Variants of a nanobody designed against VacJ

The target was VacJ from Bacteroidota, possibly a single domain of it: MEPIPYYYESINRNAILVKPRKPFFKWLNEVFKDEAPVTSMEENNLYLVREMASNEDVEKWVSKNFESIFTNELNDWCTNEDEWPAQRTYKLFKEWFNIEIHSMILDLEEEPVLKE

The starting binder was a nanobody (VHH) of 122 residues: QWQLVESGGGLVQAGGSLRLSCTASGFTFSLTDVGWYRQTAGNEREWVAFIDFLGEIYYADSVKGRFTISRDNAKNTVYLQMNSLKPEDTAVYYCAALHLNRGEPNPLQFYWGQGTPVTVSS

The predicted pose of the binder on its target:
């Protein structure tokens, strides 16, 4: 009879996956207008936030804190802030990005996560 | 190392056709946006046709309806079928692969073949 295995531990974080939508790609292609169009991305940023009671609470947090996410997404592709949309409202953020919220992040390693 | 090798260029009469091929190695071709640029003397390279890793296809306005791009991921090859050629299509044609380097100062990183000349005579 084998012992029951320990379950993997979660971390005290929730994750926000930010996926660009067509208006973001339109902007990107205007920044690089002499180049072939970019219409998709293979890999997207995953942002960790403190663990919250529900995905609805994380969505509420995003509605209040989206600006830093928005500017990081823009800065990844264009460091010239004159090219960025001037009015970075939450409405615009939601039009440019789809977000996925994940509350269960299972850490398979024993060592703590480190920031570098 | 990344390698792109073009073939199929040459001399053709106006109204004629050519088919360019480009064979790639040194990267995961099926996950890479690939296509064709061209360059005339004294000018910057300009994009002609591109096909992304999901299979979406884009053409420059000057070649729409005359050129067809396709890819064969099993052969690591991208093709450009050029029909109804005009003297204005005379250029060196470059196979191109696009790597997206987010967070870099120049995030659109292109890799180039050596080019294949195309001359369209009137």

The site consisted of a target loop, including F32 and the stretch from D34 to E42, together with the helical residues D76 and W77. The binder's framework residues Y37 and W47 met the loop around target E35 and A36, CDR2 followed it as far as E42, and CDR3 lay between loop and helix. Numbering runs sequentially along each chain and follows no antibody scheme. All structures and changes in binding were computed by a model, and none was measured. Each step edited the current lead, meaning the best design up to that point.

Step 1 was P107F, and the predicted verdict was a badly impaired binder. The CDR3 proline had rested against target F32 and W77, but with phenylalanine the model found no reliable placement for the binder. The larger ring may not have fitted between those aromatics, or CDR3 may have needed proline's rigid backbone.

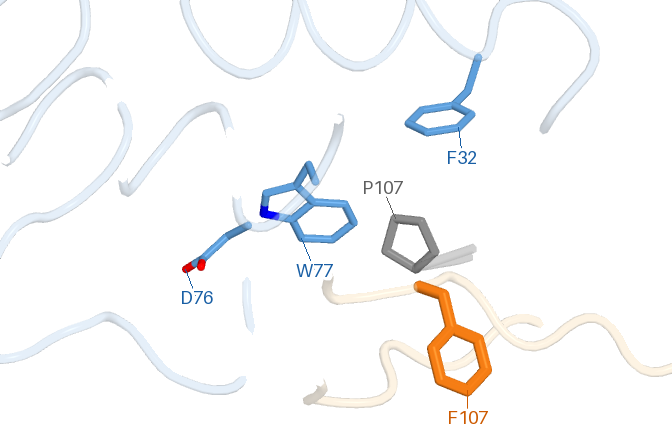
P107F beside target F32, D76 and W77, with the old side chain gray, the new one orange and target residues blue. Dashes in these pictures mark polar contacts in a single prediction; the text goes by what most predictions agree on, which may be fewer bonds.

With G103D in step 2, the complex was predicted to form far less readily. The backbone of binder G103, in CDR3, had hydrogen bonded to the backbone of target D76, and the variant had no dependable pose. So close an approach probably left little room for a side chain, and aspartate also brought like charges together.

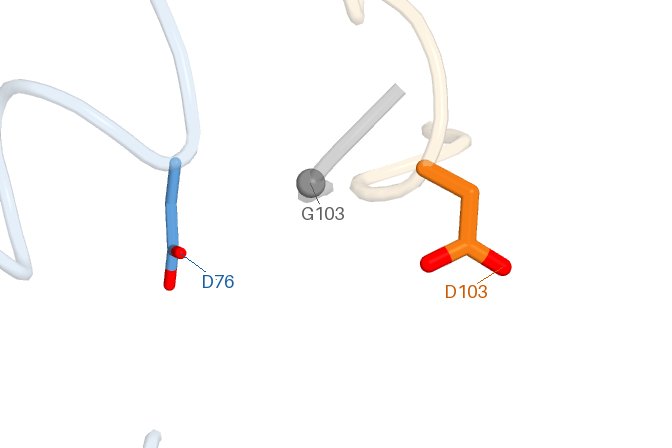
G103D next to target D76.

Relative to the current lead, R102I+F110N in step 3 was expected to bind far worse. In CDR3, R102 had formed salt bridges with target E73 and D76, hydrogen bonded to the E43 backbone and leaned on D76 and W77, while binder F110 had covered target E35. The model could not place the variant with confidence, and the loss could not be assigned to either edit alone.

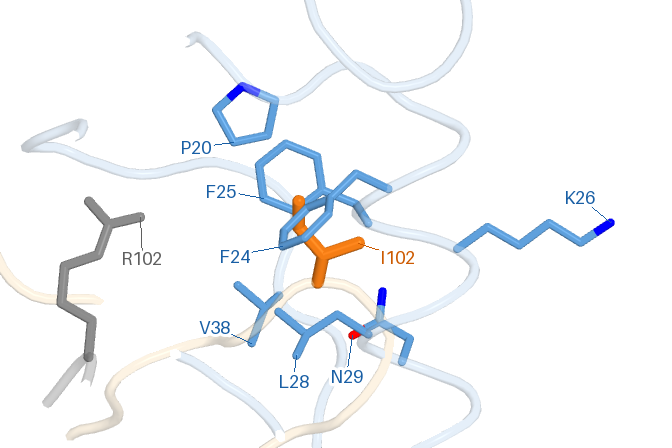
R102I, with the variant laid onto the earlier design's pose, and target residues including F24, F25, L28 and V38.

From what the model said, D52T in step 4 likely had little effect on binding. The CDR2 aspartate had hydrogen bonded to target T39, whereas threonine only grazed T39 and S40. Binder E56 picked up a hydrogen bond to target T39, which may have made up the difference. The starting design remained the lead.

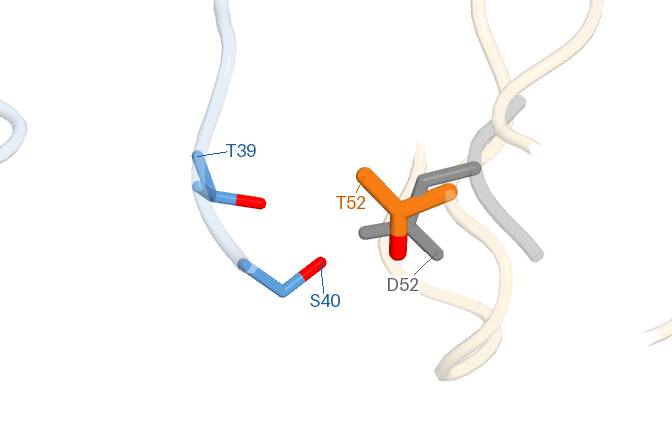
D52T beside target T39 and S40.

Step 5 was R102P, and the predicted verdict was an improved binder. Proline gave up arginine's salt bridges to target E73 and D76 and its bond to the E43 backbone, but still sat against D76 and W77. The contacts alone did not explain the gain. Proline may have held CDR3 in a shape suited to the helix, outweighing the lost polar interactions. This variant became the current lead.

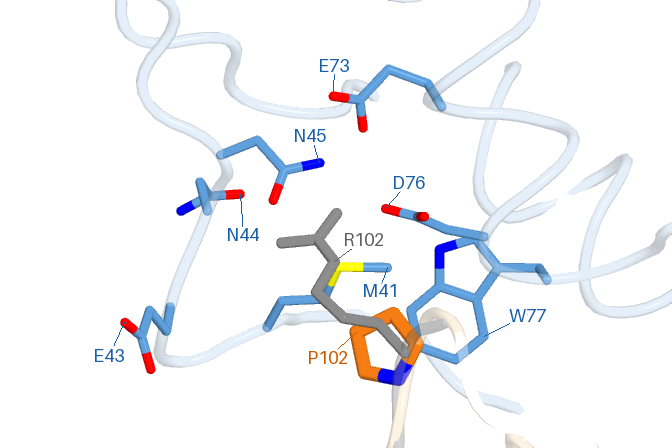
R102P among target residues including E43, E73, D76 and W77.

With L108M in step 6, the complex was expected to form about as readily as before. In the current lead this CDR3 leucine touched target F32 and E35, while methionine touched F32 and V38. Elsewhere, binder L31 gained contact with target E42, and binder D52 lost its hydrogen bond to target T39. Either hydrophobic side chain seemed able to cover F32, and the edit was not kept.

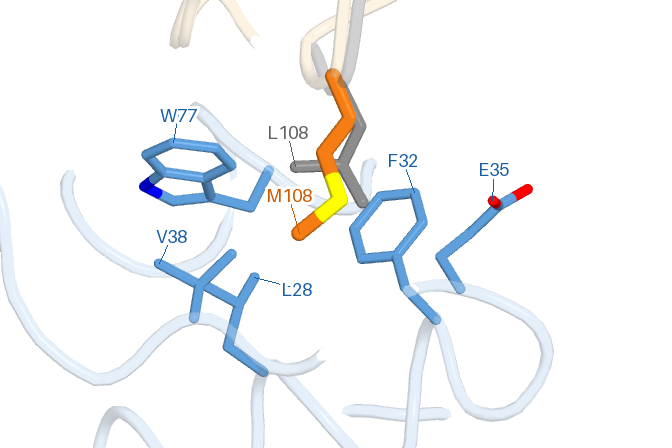
L108M with target L28, F32, E35, V38 and W77.

Against the current lead, P102T+G103K in step 7 was predicted to bind much worse. The original pair had supplied packing against target D76 and W77 and the backbone bond to D76, and no trustworthy complex emerged for the variant. Replacing adjacent proline and glycine residues plausibly reshaped CDR3, though their effects could not be separated here.

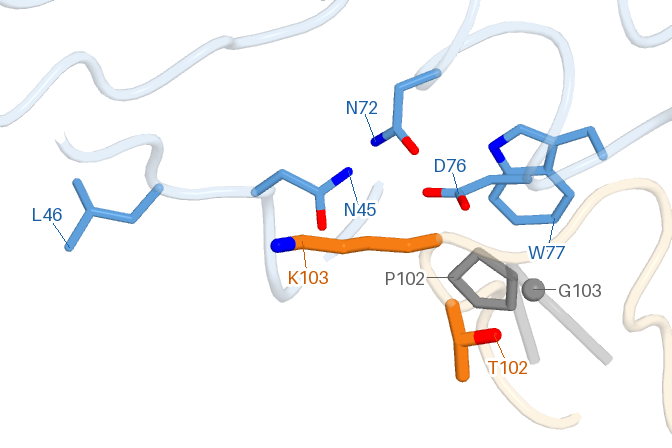
P102T+G103K laid onto the earlier design's pose, with target N45, L46, N72, D76 and W77.

According to the model, P102V in step 8 likely diminished binding greatly. Proline's contact with target D76 and W77 gave way to an uncertain pose. Valine is also small and nonpolar, so the result suggested that proline's value lay in its ring and the backbone shape it imposes.

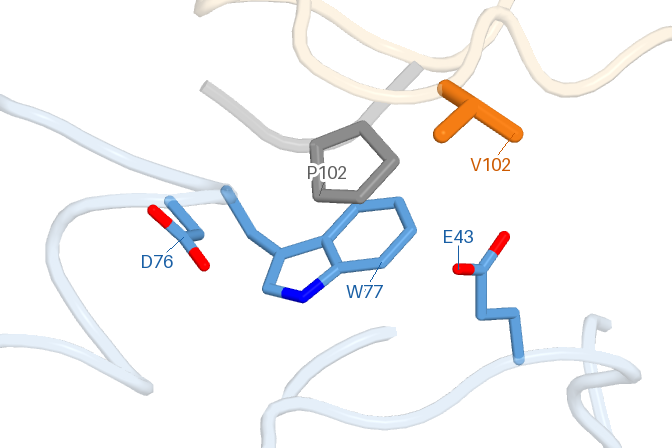
P102V laid onto the earlier design's pose, near target E43, D76 and W77.

Step 9 was F50H, and the computed verdict was a severely impaired binder. The CDR2 phenylalanine had lain against target A36, and the histidine variant could not be reliably positioned. Alanine offers only a methyl group as its side chain, which probably suited a nonpolar ring better than a smaller, polar one.

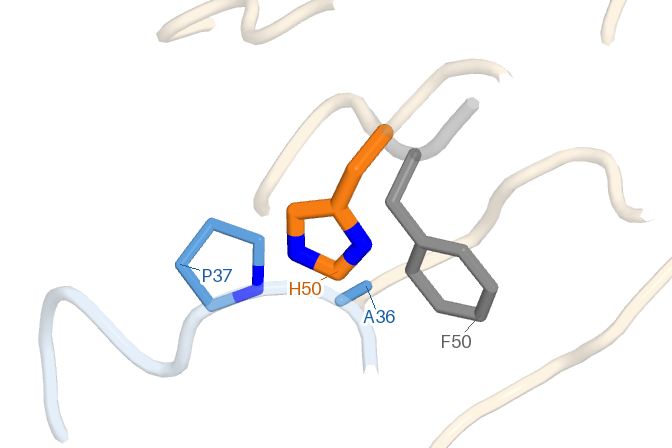
F50H beside target A36 and P37.

With P107Y in step 10, the complex was predicted to form much less readily. Proline had still nestled against target F32 and W77, and tyrosine left the model unsure where the binder sat. As with phenylalanine, a bulky aromatic seemed a poor substitute for the compact ring, despite the aromatic partners on the target.

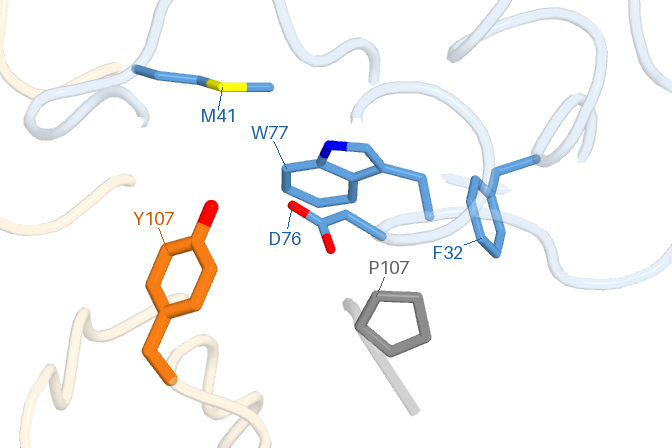
P107Y laid onto the earlier design's pose, with target F32, M41, D76 and W77.

Compared with the current lead, F53N+L100W in step 11 was expected to bind far worse. F53 in CDR2 had stretched along target S40, M41 and E42, and L100 in CDR3 had met target V38 and W77. The variant yielded no credible pose. Asparagine removed a broad packing surface and tryptophan may have crowded the space between loop and helix, so either or both could have been responsible.

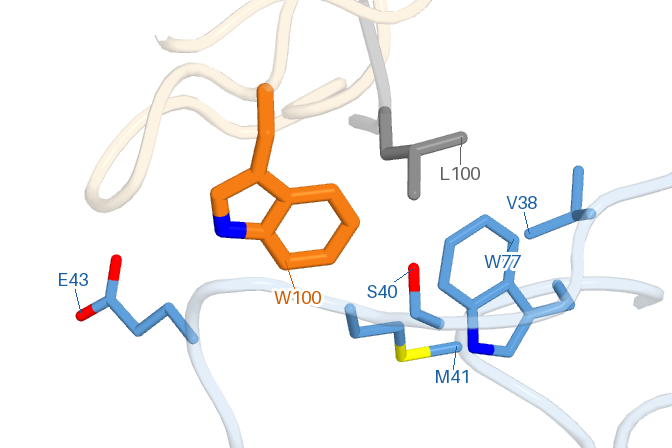
L100W, with the variant laid onto the earlier design's pose, and target V38, S40, M41, E43 and W77.

The model indicated that P102H in step 12 likely weakened binding sharply. Where proline had pressed on target D76 and W77, histidine gave no settled arrangement. Like valine, it presumably offered neither proline's backbone constraint nor the long, charged reach that had let arginine pair with the target's acidic residues.

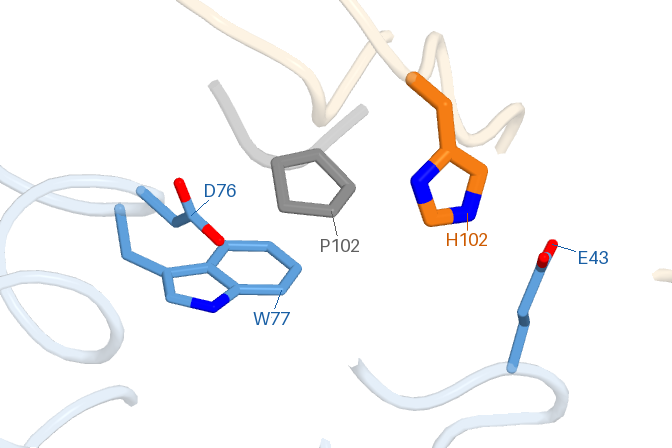
P102H laid onto the earlier design's pose, near target E43, D76 and W77.

Step 13 was Y58N, and the predicted verdict was an improved binder. The CDR2 tyrosine had touched target P37 and T39 and hydrogen bonded to T39. Asparagine kept only the P37 contact, while binder Y37 gained packing against target A36. The smaller side chain may have let the target loop settle closer to the framework. The current lead now carried R102P+Y58N.

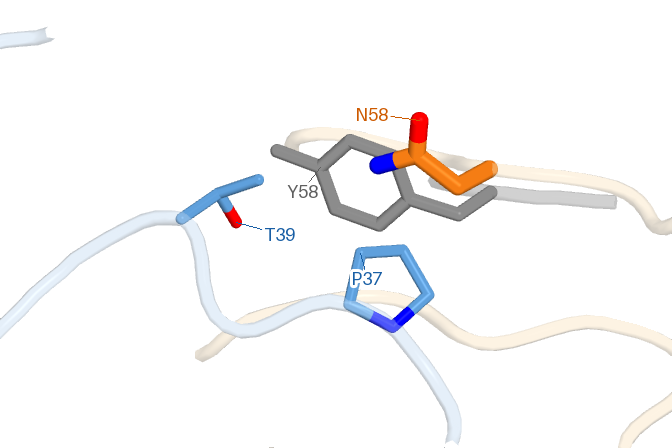
Y58N beside target P37 and T39.

With P107N+L108V in step 14, the complex was expected to form far less readily. Binder P107 had contacted target F32 and W77, and binder L108 had contacted target F32 and E35. The variant's placement was unreliable. A polar residue beside a shorter hydrophobic one probably covered F32 poorly, although neither edit was tested alone.

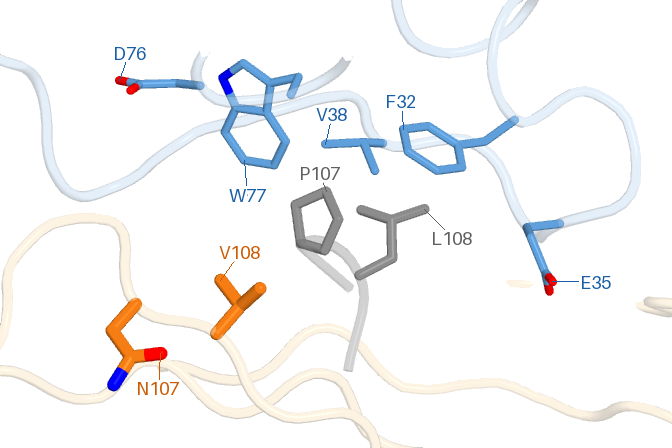
P107N+L108V laid onto the earlier design's pose, with target F32, E35, V38, D76 and W77.

Relative to the current lead, D52H+G103R in step 15 was predicted to bind much worse. Binder D52 had been hydrogen bonding to target T39 and S40, and binder G103 to the backbone of target D76. No convincing complex was modelled. Both edits added bulk at close polar contacts, and either might have disrupted the fit.

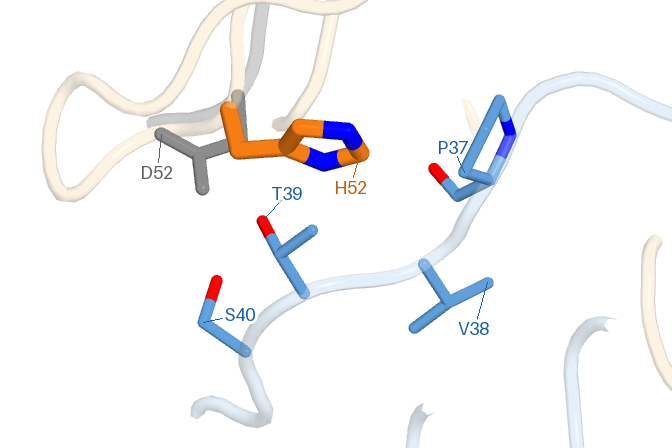
D52H with target P37, V38, T39 and S40.

From what the model said, G103A in step 16 likely diminished binding by a large margin. Alanine retained the backbone hydrogen bond to target D76, although binder Y37 lost its packing against target A36. That small change hardly explained so large a drop. Since every variant replacing G103 had fared badly, CDR3 may have needed a backbone conformation or close fit that only glycine readily allows.

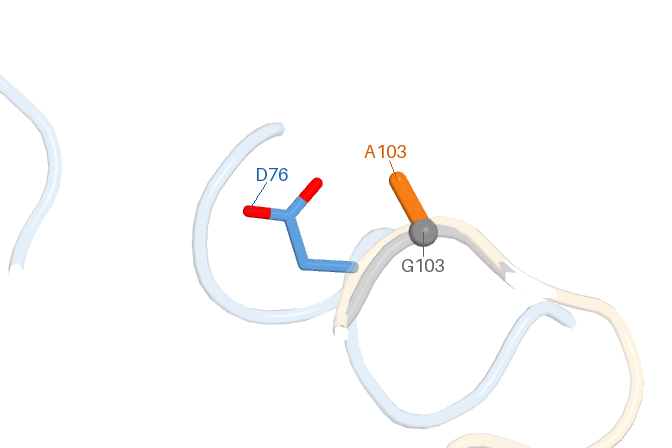
G103A next to target D76.

Step 17 was F53Y+I57P, both in CDR2, and the computed verdict was an improved binder. Tyrosine preserved the ring's packing along target S40, M41 and E42 and added a hydrogen bond to the E42 backbone. Binder L100 also gained contact with target M41. Binder position 57 had no lasting target contact before or after, though proline may have stiffened CDR2. The new bond was a plausible contributor, but the edits were not tested separately, and both were kept.

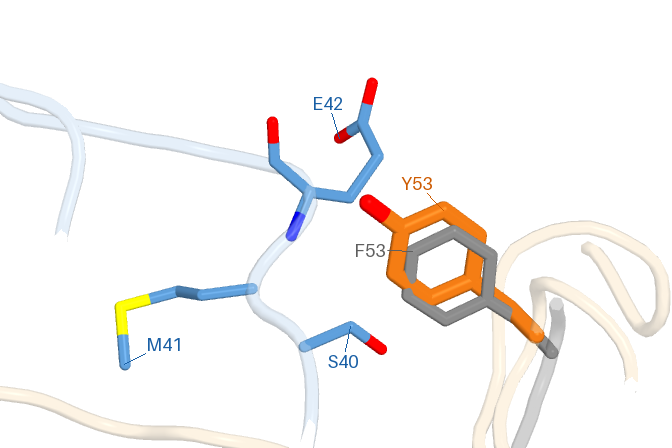
F53Y beside target S40, M41 and E42.

The best design overall carried F53Y+I57P+Y58N+R102P. It was predicted to bind far better than the start, and its interface was modelled with confidence.

Its sequence was: QWQLVESGGGLVQAGGSLRLSCTASGFTFSLTDVGWYRQTAGNEREWVAFIDYLGEPNYADSVKGRFTISRDNAKNTVYLQMNSLKPEDTAVYYCAALHLNPGEPNPLQFYWGQGTPVTVSS

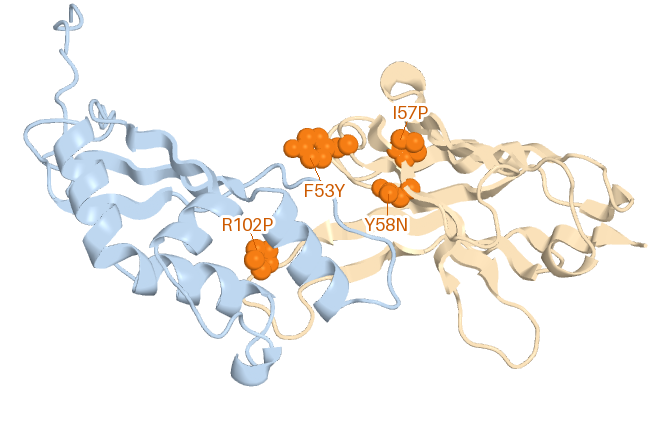
The whole final complex, with the target pale blue, the binder pale orange and side chains that differ from the start as orange spheres.

At the target helix, the predictions favored a compact CDR3: proline at 102 against target D76 and W77, glycine at 103 for the backbone bond to D76, and proline at 107 against target F32 and W77. Hydrophobic side chains completed this patch, with binder L100 on target V38, M41 and W77, and leucine or methionine at 108 covering target F32. Salt bridges to the helix were dispensable when proline occupied 102.

Along the target loop, the predictions favored a nonpolar ring at binder position 50 over target A36, a small polar residue at 52 near target T39, and asparagine over tyrosine at 58. Tyrosine at 53, reaching the backbone of target E42, was favored in company with proline at 57. Binder Y37, W47 and F110 held the region around target E35, though none was varied alone. The edits to avoid, by these predictions, were any side chain at 103, large aromatics at 107, valine or histidine at 102, and histidine at 50, along with the pairs R102I+F110N, F53N+L100W and P107N+L108V.